Mutations in a nanobody designed against a cyclase family protein from Tomitella

Target sequence: MHHHTPTAAHAARPRRIVDLTHTLDEDFPLWPGDPLFRMRRIREAPEFLVHELCFGEHTGTHVDAPLHCVPGGDAVDRIRVDDLLAPLVLVDIADRTASDPDALATPADLAAWESLHGRIPDGALVALITRPARGRPDGKVNPEAPAQPHDDAEVHALTRSLTPDAAGIAHWPGFSREAAEFLVQRRAVVAIGTDAPSIDCGASTAFPAHHAVLGAGRYAVEMLAALRALPPAGATAVVAPLKHRGGSGGPARVLALLD

Starting nanobody, numbered sequentially along the chain: EVQLVESGGGVVQPGGSLRLSCVASRIEDPLHRAAWYRQTPGNQRDWLATITRRGRTDYADSVKGRFTVSRDNAKNTVYLQMNSLRPEDTALYYCRDLQYLYWGQGTLVTVSS

A model of the two together, with the target as the first chain:
């Protein structure tokens, strides 16, 4: 009897990959006071195009490592590789923005989510959706202004969020301390995240969600893109930050894999 | 430290137009994000418009369609074109650097018959 052993099966390619990462350029909105993103061409020879990049660690779609808020905490290069691939859970609180631009996700929101979708799995990345579903934009622009050179509605919304109001306060929804503590302590999440500039709301001065998550040795992912393209559960997130020694965070390419 | 100087304010009749300028100095690169605000006596400074380094713009509803923000990065200058001016547009107008949150000194606009 002769029988040829079949070739080993390759891992199934996911049916769909969603890029959760904003394109970084010199116009991307930044936390006030942070270093500018700069890209400088350093070769004039036509054989190779090379740029020098200079940027803050918390630029664009990025990871906060424990070291960001915790003296002696793990740096970004020390995040366990097993924690960079995680079940992705999405909690939508955008409907509150009209009544409270600094709305906080609560443990009750998480309980409601679990009643619909099942228990948040250990090792998850739990991210907030903070902006309403994009309706048809108002087609009106200033008639004397040209059309926007590139209309990325999510980047526009981030830019608006980082523009202070009359009182000098910028606004976006975030996690409550209690929700962040619940996720870390009772659901063993590896990270929390948001499509907003921060996991703490815009009006926050004490940053309790940062302290709860980073203080427990977990990480955060901020300024995520395209979360509304995904179901509330079932995707796997891949989080790939720049791996520089001793970093407090880093820009990351973040993907969602769907079967 | 960025230094911002506004100019172009003055007196104009209702329905008229003015163009304000904001020149940034003491920096090598053009401003990143810049914005225009205005202030009437006894009130907070109200945000009017924002422009990014590469020219993306955003406007408060109160001025959308009448005001246009623009920039000339070679001159490190940001502009506010104000059309169809109304008496309620009378205010002190400020330029602001939104990356480091510096203010200019302001330029006065008076809309009066």
């Amino acid at each position: 009897m002769h029988h040829h052993t079949p070739t080993a099966a390759h891992a199934a390619r996911p049916r769909r990959i969603v890029d959760l990462t904003h394109t970084l350029d010199e116009d991307f909105p930044l936390w006030p006071g942070d270093p500018l993103f700069r890209m400088r061409r350093i070769r004039e020879a036509p054989e190779f195009l090379v740029h020098e990049l200079c940027f803050g660690e918390h630029t664009g779609t990025h990871v906060d490592a424990p070291l960001h808020c915790v003296p002696g905490g793990d740096a970004v290069d020390r995040i366990r590789v097993d924690d960079l691939l995680a079940p992705l859970v999405l909690v939508d609180i955008a409907d509150r923005t009209a009544s409270d631009p600094d709305a906080l996700a609560t443990p009750a929101d998480l309980a409601a989510w679990e009643s619909l979708h099942g228990r948040i799995p250990d090792g998850a990345l739990v991210a907030l959706i903070t902006r309403p579903a994009r309706g048809r934009p108002d087609g009106k622009v200033n008639p004397e202004a040209p059309a926007q050179p590139h209309d990325d509605a999510e980047v526009h919304a981030l830019t608006r969020s980082l523009t202070p109001d009359a009182a000098g306060i910028a606004h976006w929804p975030g996690f409550s301390r209690e929700a962040a503590e619940f996720l870390v302590q009772r659901r063993a999440v590896v990270a929390i995240g948001t499509d907003a500039p921060s996991i703490d709301c815009g009006a926050s001065t004490a940053f309790p969600a940062h302290h709860a998550v980073l203080g427990a040795g977990r990480y955060a992912v901020e300024m995520l893109a395209a979360l509304r393209a995904l179901p509330p559960a079932g995707a796997t997130a891949v989080v790939a930050p720049l791996k520089h020694r001793g970093g407090s965070g880093g820009p990351a390419r973040v993907l969602a894999l769907l079967d | 430290e960025v230094q911002l100087v506004e100019s172009g304010g003055g007196v104009v009749q209702p329905g008229g137009s003015l163009r304000l300028s904001c020149v940034a100095s003491r920096i090598e690169d053009p401003l990143h994000r810049a914005a225009w605000y205005r202030q009437t006596p006894g009130n907070q400074r109200d945000w009017l418009a924002t422009i990014t380094r590469r020219g993306r713009t955003d406007y408060a509803d109160s001025v959308k369609g009448r005001f246009t923000v623009s920039r000339d990065n070679a001159k490190n200058t940001v502009y506010l074109q104000m059309n169809s001016l109304r008496p309620e547009d009378t205010a002190l107008y400020y330029c602001r650097d939104l990356q480091y949150l510096y203010w200019g000194q302001g330029t006065l606009v008076t809309v009066s018959s």

All structures and effects reported here were computed by prediction rather than measured.

1. For Y59F/L101F, the computed result was far weaker binding than for the starting design. Binder Y59 in CDR2 had grazed target N142, A145 and R160, while L101 in CDR3 had rested against target P32. The mutant could not be placed reliably on the target, so neither the lost hydroxyl nor the bulkier residue at 101 could be singled out.

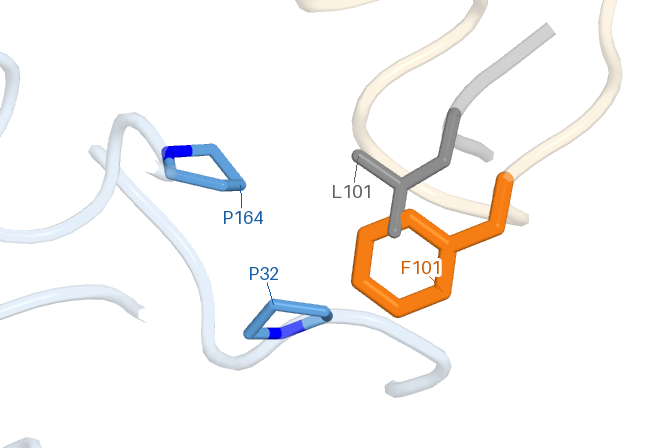
L101F near target P32 and P164, with the old side chain gray, the new one orange and target residues blue. These views use one predicted model apiece and draw its polar contacts as dashes; the text follows the consensus of the predictions, so the two can differ.

2. R56L/Y59F was tried, and modelled binding dropped sharply. Binder R56 in CDR2 had formed a salt bridge with target D27 and hydrogen bonds to the D27 backbone and T159, which a leucine side chain cannot do. The binding geometry was again uncertain, and the two mutations could not be separated.

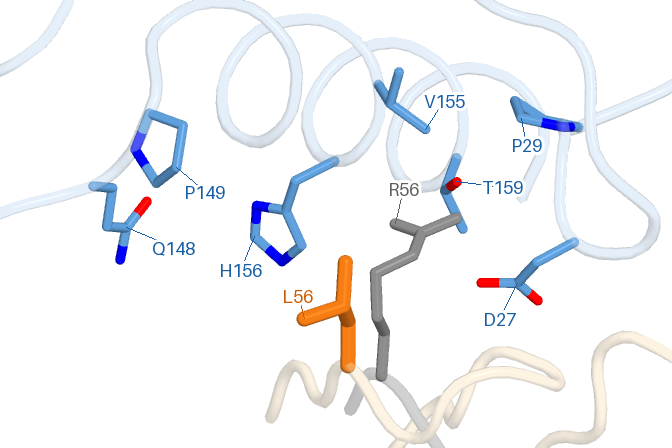
R56L with target D27, H156 and T159.

3. R53L strengthened predicted binding and became the best design so far. In CDR2, binder R53 had placed its positive charge near target R38. Leucine kept the backbone hydrogen bond to target D27 and packed against E26, so the gain probably reflected relief of repulsion together with the added packing.

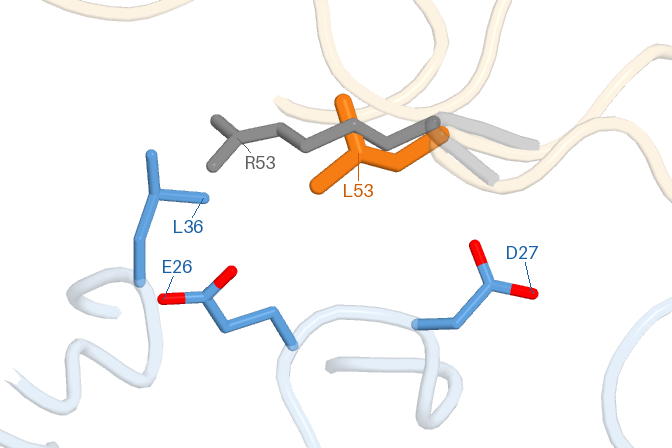
R53L with target E26, D27 and L36.

4. With D29Y/R54V, the predicted interaction was undermined, and the R53L design was retained. In CDR1, tyrosine gave up the salt bridge from binder D29 to target R38 and found no stable partner. In CDR2, V54 preserved arginine's packing and backbone hydrogen bond with target D27, although binder R56 lost its bond to the D27 backbone. Either mutation could have been responsible.

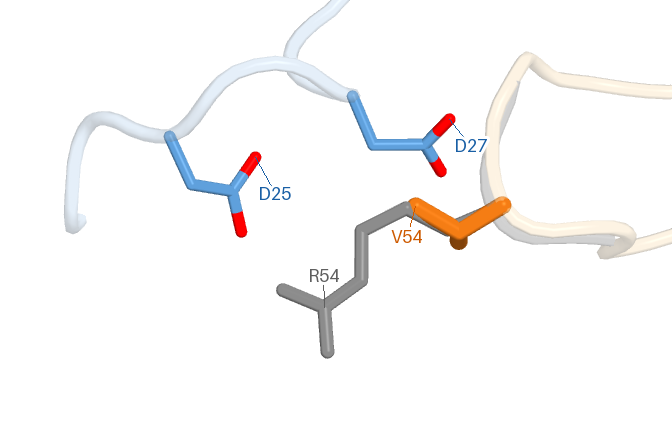
R54V with target D25 and D27.

5. Edited by T50Y/R54K, the nanobody was expected to bind more strongly, and both mutations were carried forward. Binder T50 in CDR2 had scarcely reached target T163, whereas tyrosine lay against T159, R160 and T163. Binder R33 also gained hydrogen bonds to the target's T159 backbone and T163. K54 kept arginine's contacts with target D27. Fuller coverage of the target helix was a plausible cause, although the mutations were tested together.

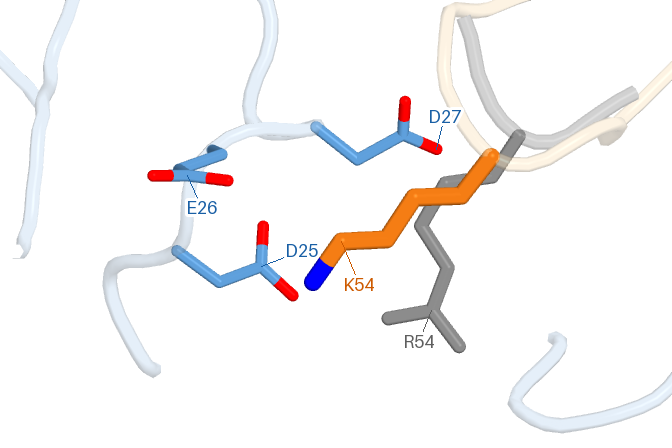
R54K with target D25, E26 and D27.

6. Q99E gave far weaker computed binding than the best design so far. Binder Q99 in CDR3 had packed against target L30 and L36 and hydrogen-bonded to the backbone of W31, G33 and D34. Glutamate kept only the backbone-to-backbone bond with G33, and binder R33 lost its hold on target T159 and T163. A charged side chain unable to donate hydrogen bonds probably suited this loop's carbonyls poorly.

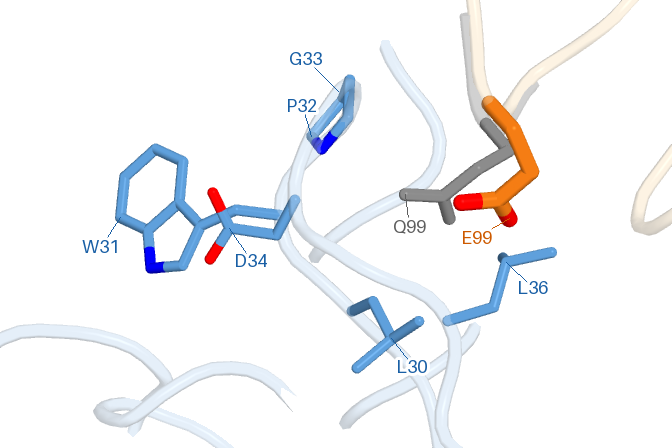
Q99E with the target loop from L30 to L36.

7. When K54N/Y100R was tried, modelled binding dropped. N54 touched target D27 as lysine had, but removed a positive charge from an acidic neighbourhood. In CDR3, binder Y100 had packed against target G33, whereas arginine only brushed L36. The salt bridge from binder D29 to target R38 also disappeared. The effect could not be assigned to either mutation.

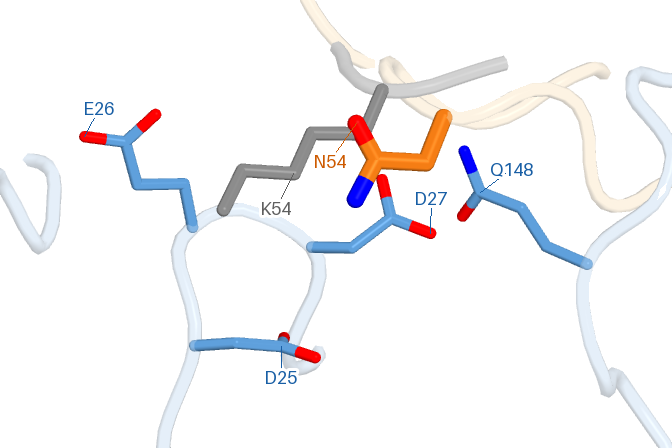
K54N with target D25, E26 and D27.

8. Y50R greatly weakened predicted binding. Arginine still packed against target T159 and R160 and hydrogen-bonded to T163, but it brought a positive charge close to R160. Binder R33 also lost its bonds to the backbone of target T159 and L162. Repulsion and the disturbance of R33 probably outweighed the new hydrogen bond.

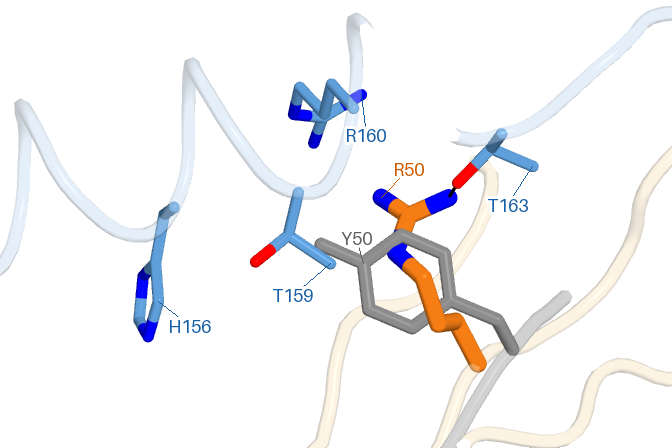
Y50R with target T159, R160 and T163.

9. Q99W severely undermined the modelled interaction. Tryptophan packed against target P32, G33, D34 and L36 and kept the hydrogen bonds to G33 and D34. However, glutamine's contact with L30 and bond to the W31 backbone were lost, and binder Y100 left target G33. Together with Q99E, this suggested that the loop required both the size and the hydrogen-bonding pattern of glutamine.

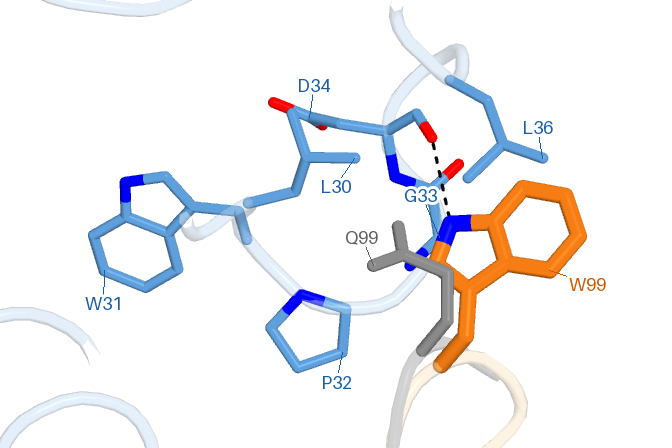
Q99W with target L30, W31, G33 and D34.

10. With T57Q, the nanobody was predicted to bind less strongly. Binder T57 in CDR2 had hydrogen-bonded to target Q148 through both backbone and side chain. The longer glutamine merely skimmed that region, and its binder neighbours R56 and D58 lost hydrogen bonds to target T159 and H156, respectively. The short threonine apparently helped to seat this strand.

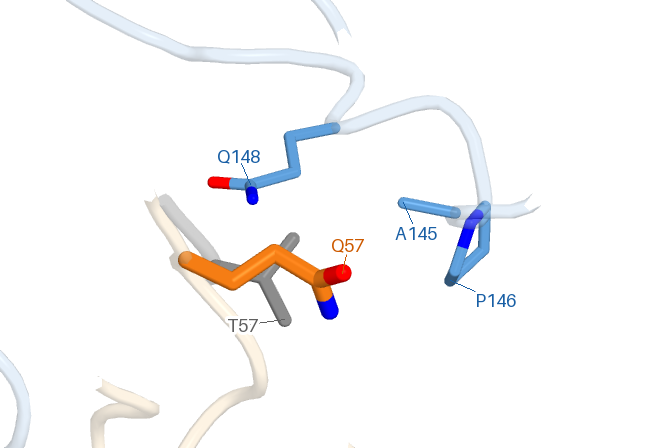
T57Q with target A145, P146 and Q148.

11. Computed binding for R56L alone was far weaker. Leucine made only slight contact with target D27, replacing neither arginine's salt bridge nor its hydrogen bonds, and binder R33 lost its bonds to the backbone of target T159 and L162. R56L was thus sufficient for a large loss without Y59F, perhaps because it offered so little in exchange.

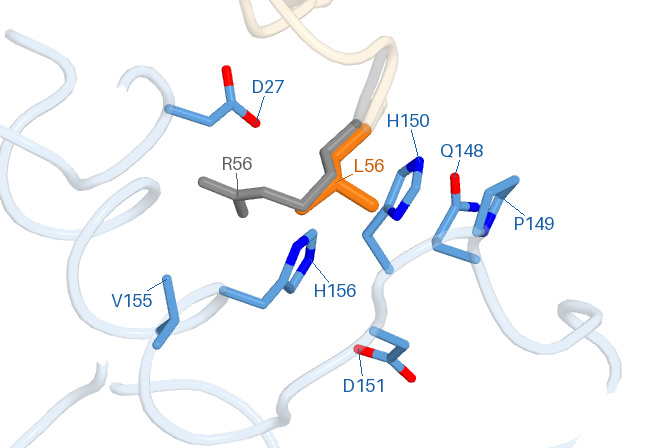
R56L with target D27, Q148 and H156.

12. K54R/R56L was tried, and predicted binding fell steeply. Binder R54 added a salt bridge to target D25, and L56 packed against H156. Nevertheless, the polar contacts of R56 were gone, as were the hydrogen bonds from binder R33 to target T159, L162 and T163. A new charge pair nearby did not rescue the leucine variant.

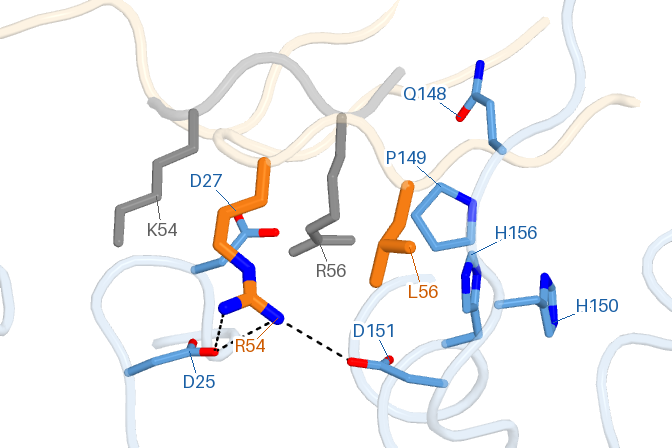
K54R/R56L with target D25, D27 and H156.

13. R96S strengthened modelled binding and was added to the best design so far. Binder R96 in CDR3 had only grazed target P164, and serine made no lasting contact. Binder L98 gained packing against target T163, while the links from binder D29 to target R38 and binder Y100 to target G33 were lost. These contacts did not clearly explain the gain, although the smaller residue may have let CDR3 settle differently.

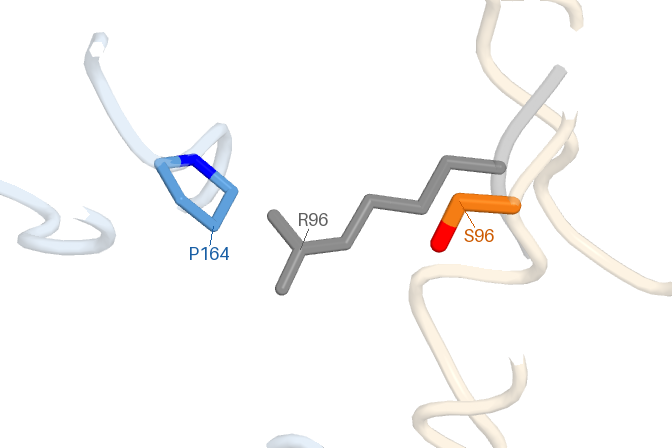
R96S with target P164.

14. Owing to D58Y/Y59H, the predicted interaction was greatly undermined. Binder D58 in CDR2 had formed a salt bridge with target R160 and a hydrogen bond with H156. Tyrosine retained only packing against H156, and H59 lost the slight contact that Y59 had with R160. Binder R33 shifted from the target helix toward P29 and L30. The lost charge pair was a likely cause, but was not tested separately.

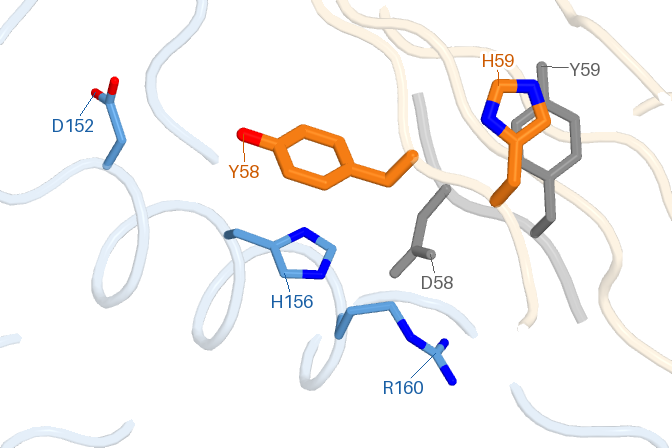
D58Y/Y59H with target H156 and R160.

15. Edited by Y50H, the nanobody was expected to bind less strongly. Histidine packed against target T159 and hydrogen-bonded to T163, but no longer covered R160, and binder D58 lost its hydrogen bond to target H156. The broader tyrosine ring appeared more useful here than an added polar contact.

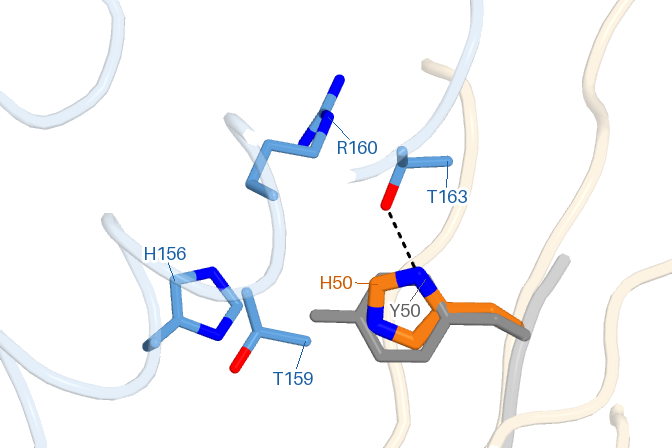
Y50H with target T159, R160 and T163.

16. For R33T/Y100H, computed binding was far weaker. From CDR1, binder R33 had hydrogen-bonded to target T163 and the backbone of T159 and L162, whereas the short threonine hardly reached T159. Binder Y50 and D58 also lost some packing. Position 100 only brushed target L36 before and after, which pointed to R33T as the likelier cause without isolating it.

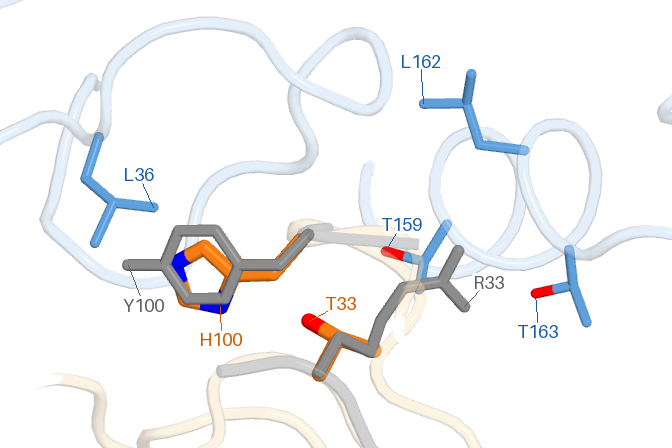
R33T/Y100H with target L36, T159, L162 and T163.

17. When R56Y was tried, modelled binding held roughly steady, and arginine was retained. Tyrosine gave up the polar contacts with target D27 and T159 but packed against Q148 and H156. Binder K54 gained a salt bridge to target D25 and Y50 a hydrogen bond to the R160 backbone, while D58 lost contact with target H156. The salt bridge at position 56 therefore seemed replaceable, given enough compensation.

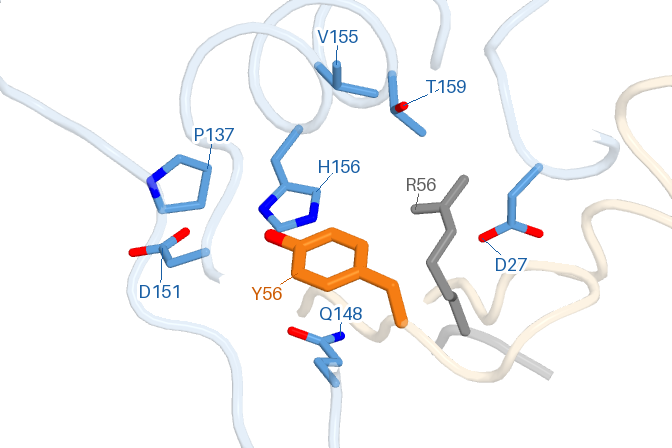
R56Y with target D27, Q148 and H156.

The best design overall came from trial 13 and carried T50Y/R53L/R54K/R96S. It had a confidently modelled interface and was predicted to bind far more strongly than the starting design.

Final sequence: EVQLVESGGGVVQPGGSLRLSCVASRIEDPLHRAAWYRQTPGNQRDWLAYITLKGRTDYADSVKGRFTVSRDNAKNTVYLQMNSLRPEDTALYYCSDLQYLYWGQGTLVTVSS

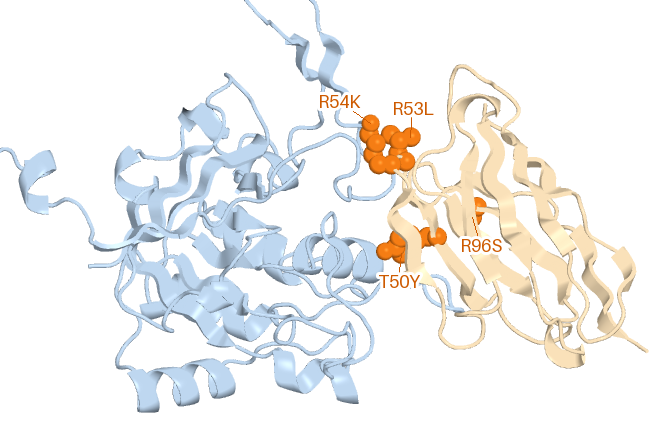
The final complex, with the target pale blue, the binder pale orange and side chains that differ from the start as orange spheres.

The predictions favored a binder that engaged both the target loop from E26 to L36 and the helical region from H156 to T163. At the helix, they favored a long hydrogen-bond donor at binder position 33, tyrosine at 50 and an acid at 58 facing target R160, with the short threonine at 57 alongside. Several of the largest predicted losses coincided with R33 losing its bonds there. Framework Y37, Q44 and W47, together with L98, extended the contact from target R160 to A167.

At the loop, the predictions favored glutamine at binder position 99, leucine at 53 and backbone hydrogen bonds from 53 and 54 to target D27. Position 56 accepted arginine for polar contacts or tyrosine for packing, and serine was preferred to arginine at 96. They disfavored positive charge beside target R38 or R160, an acidic or bulky residue at 99, leucine at 56, histidine at 50 and glutamine at 57.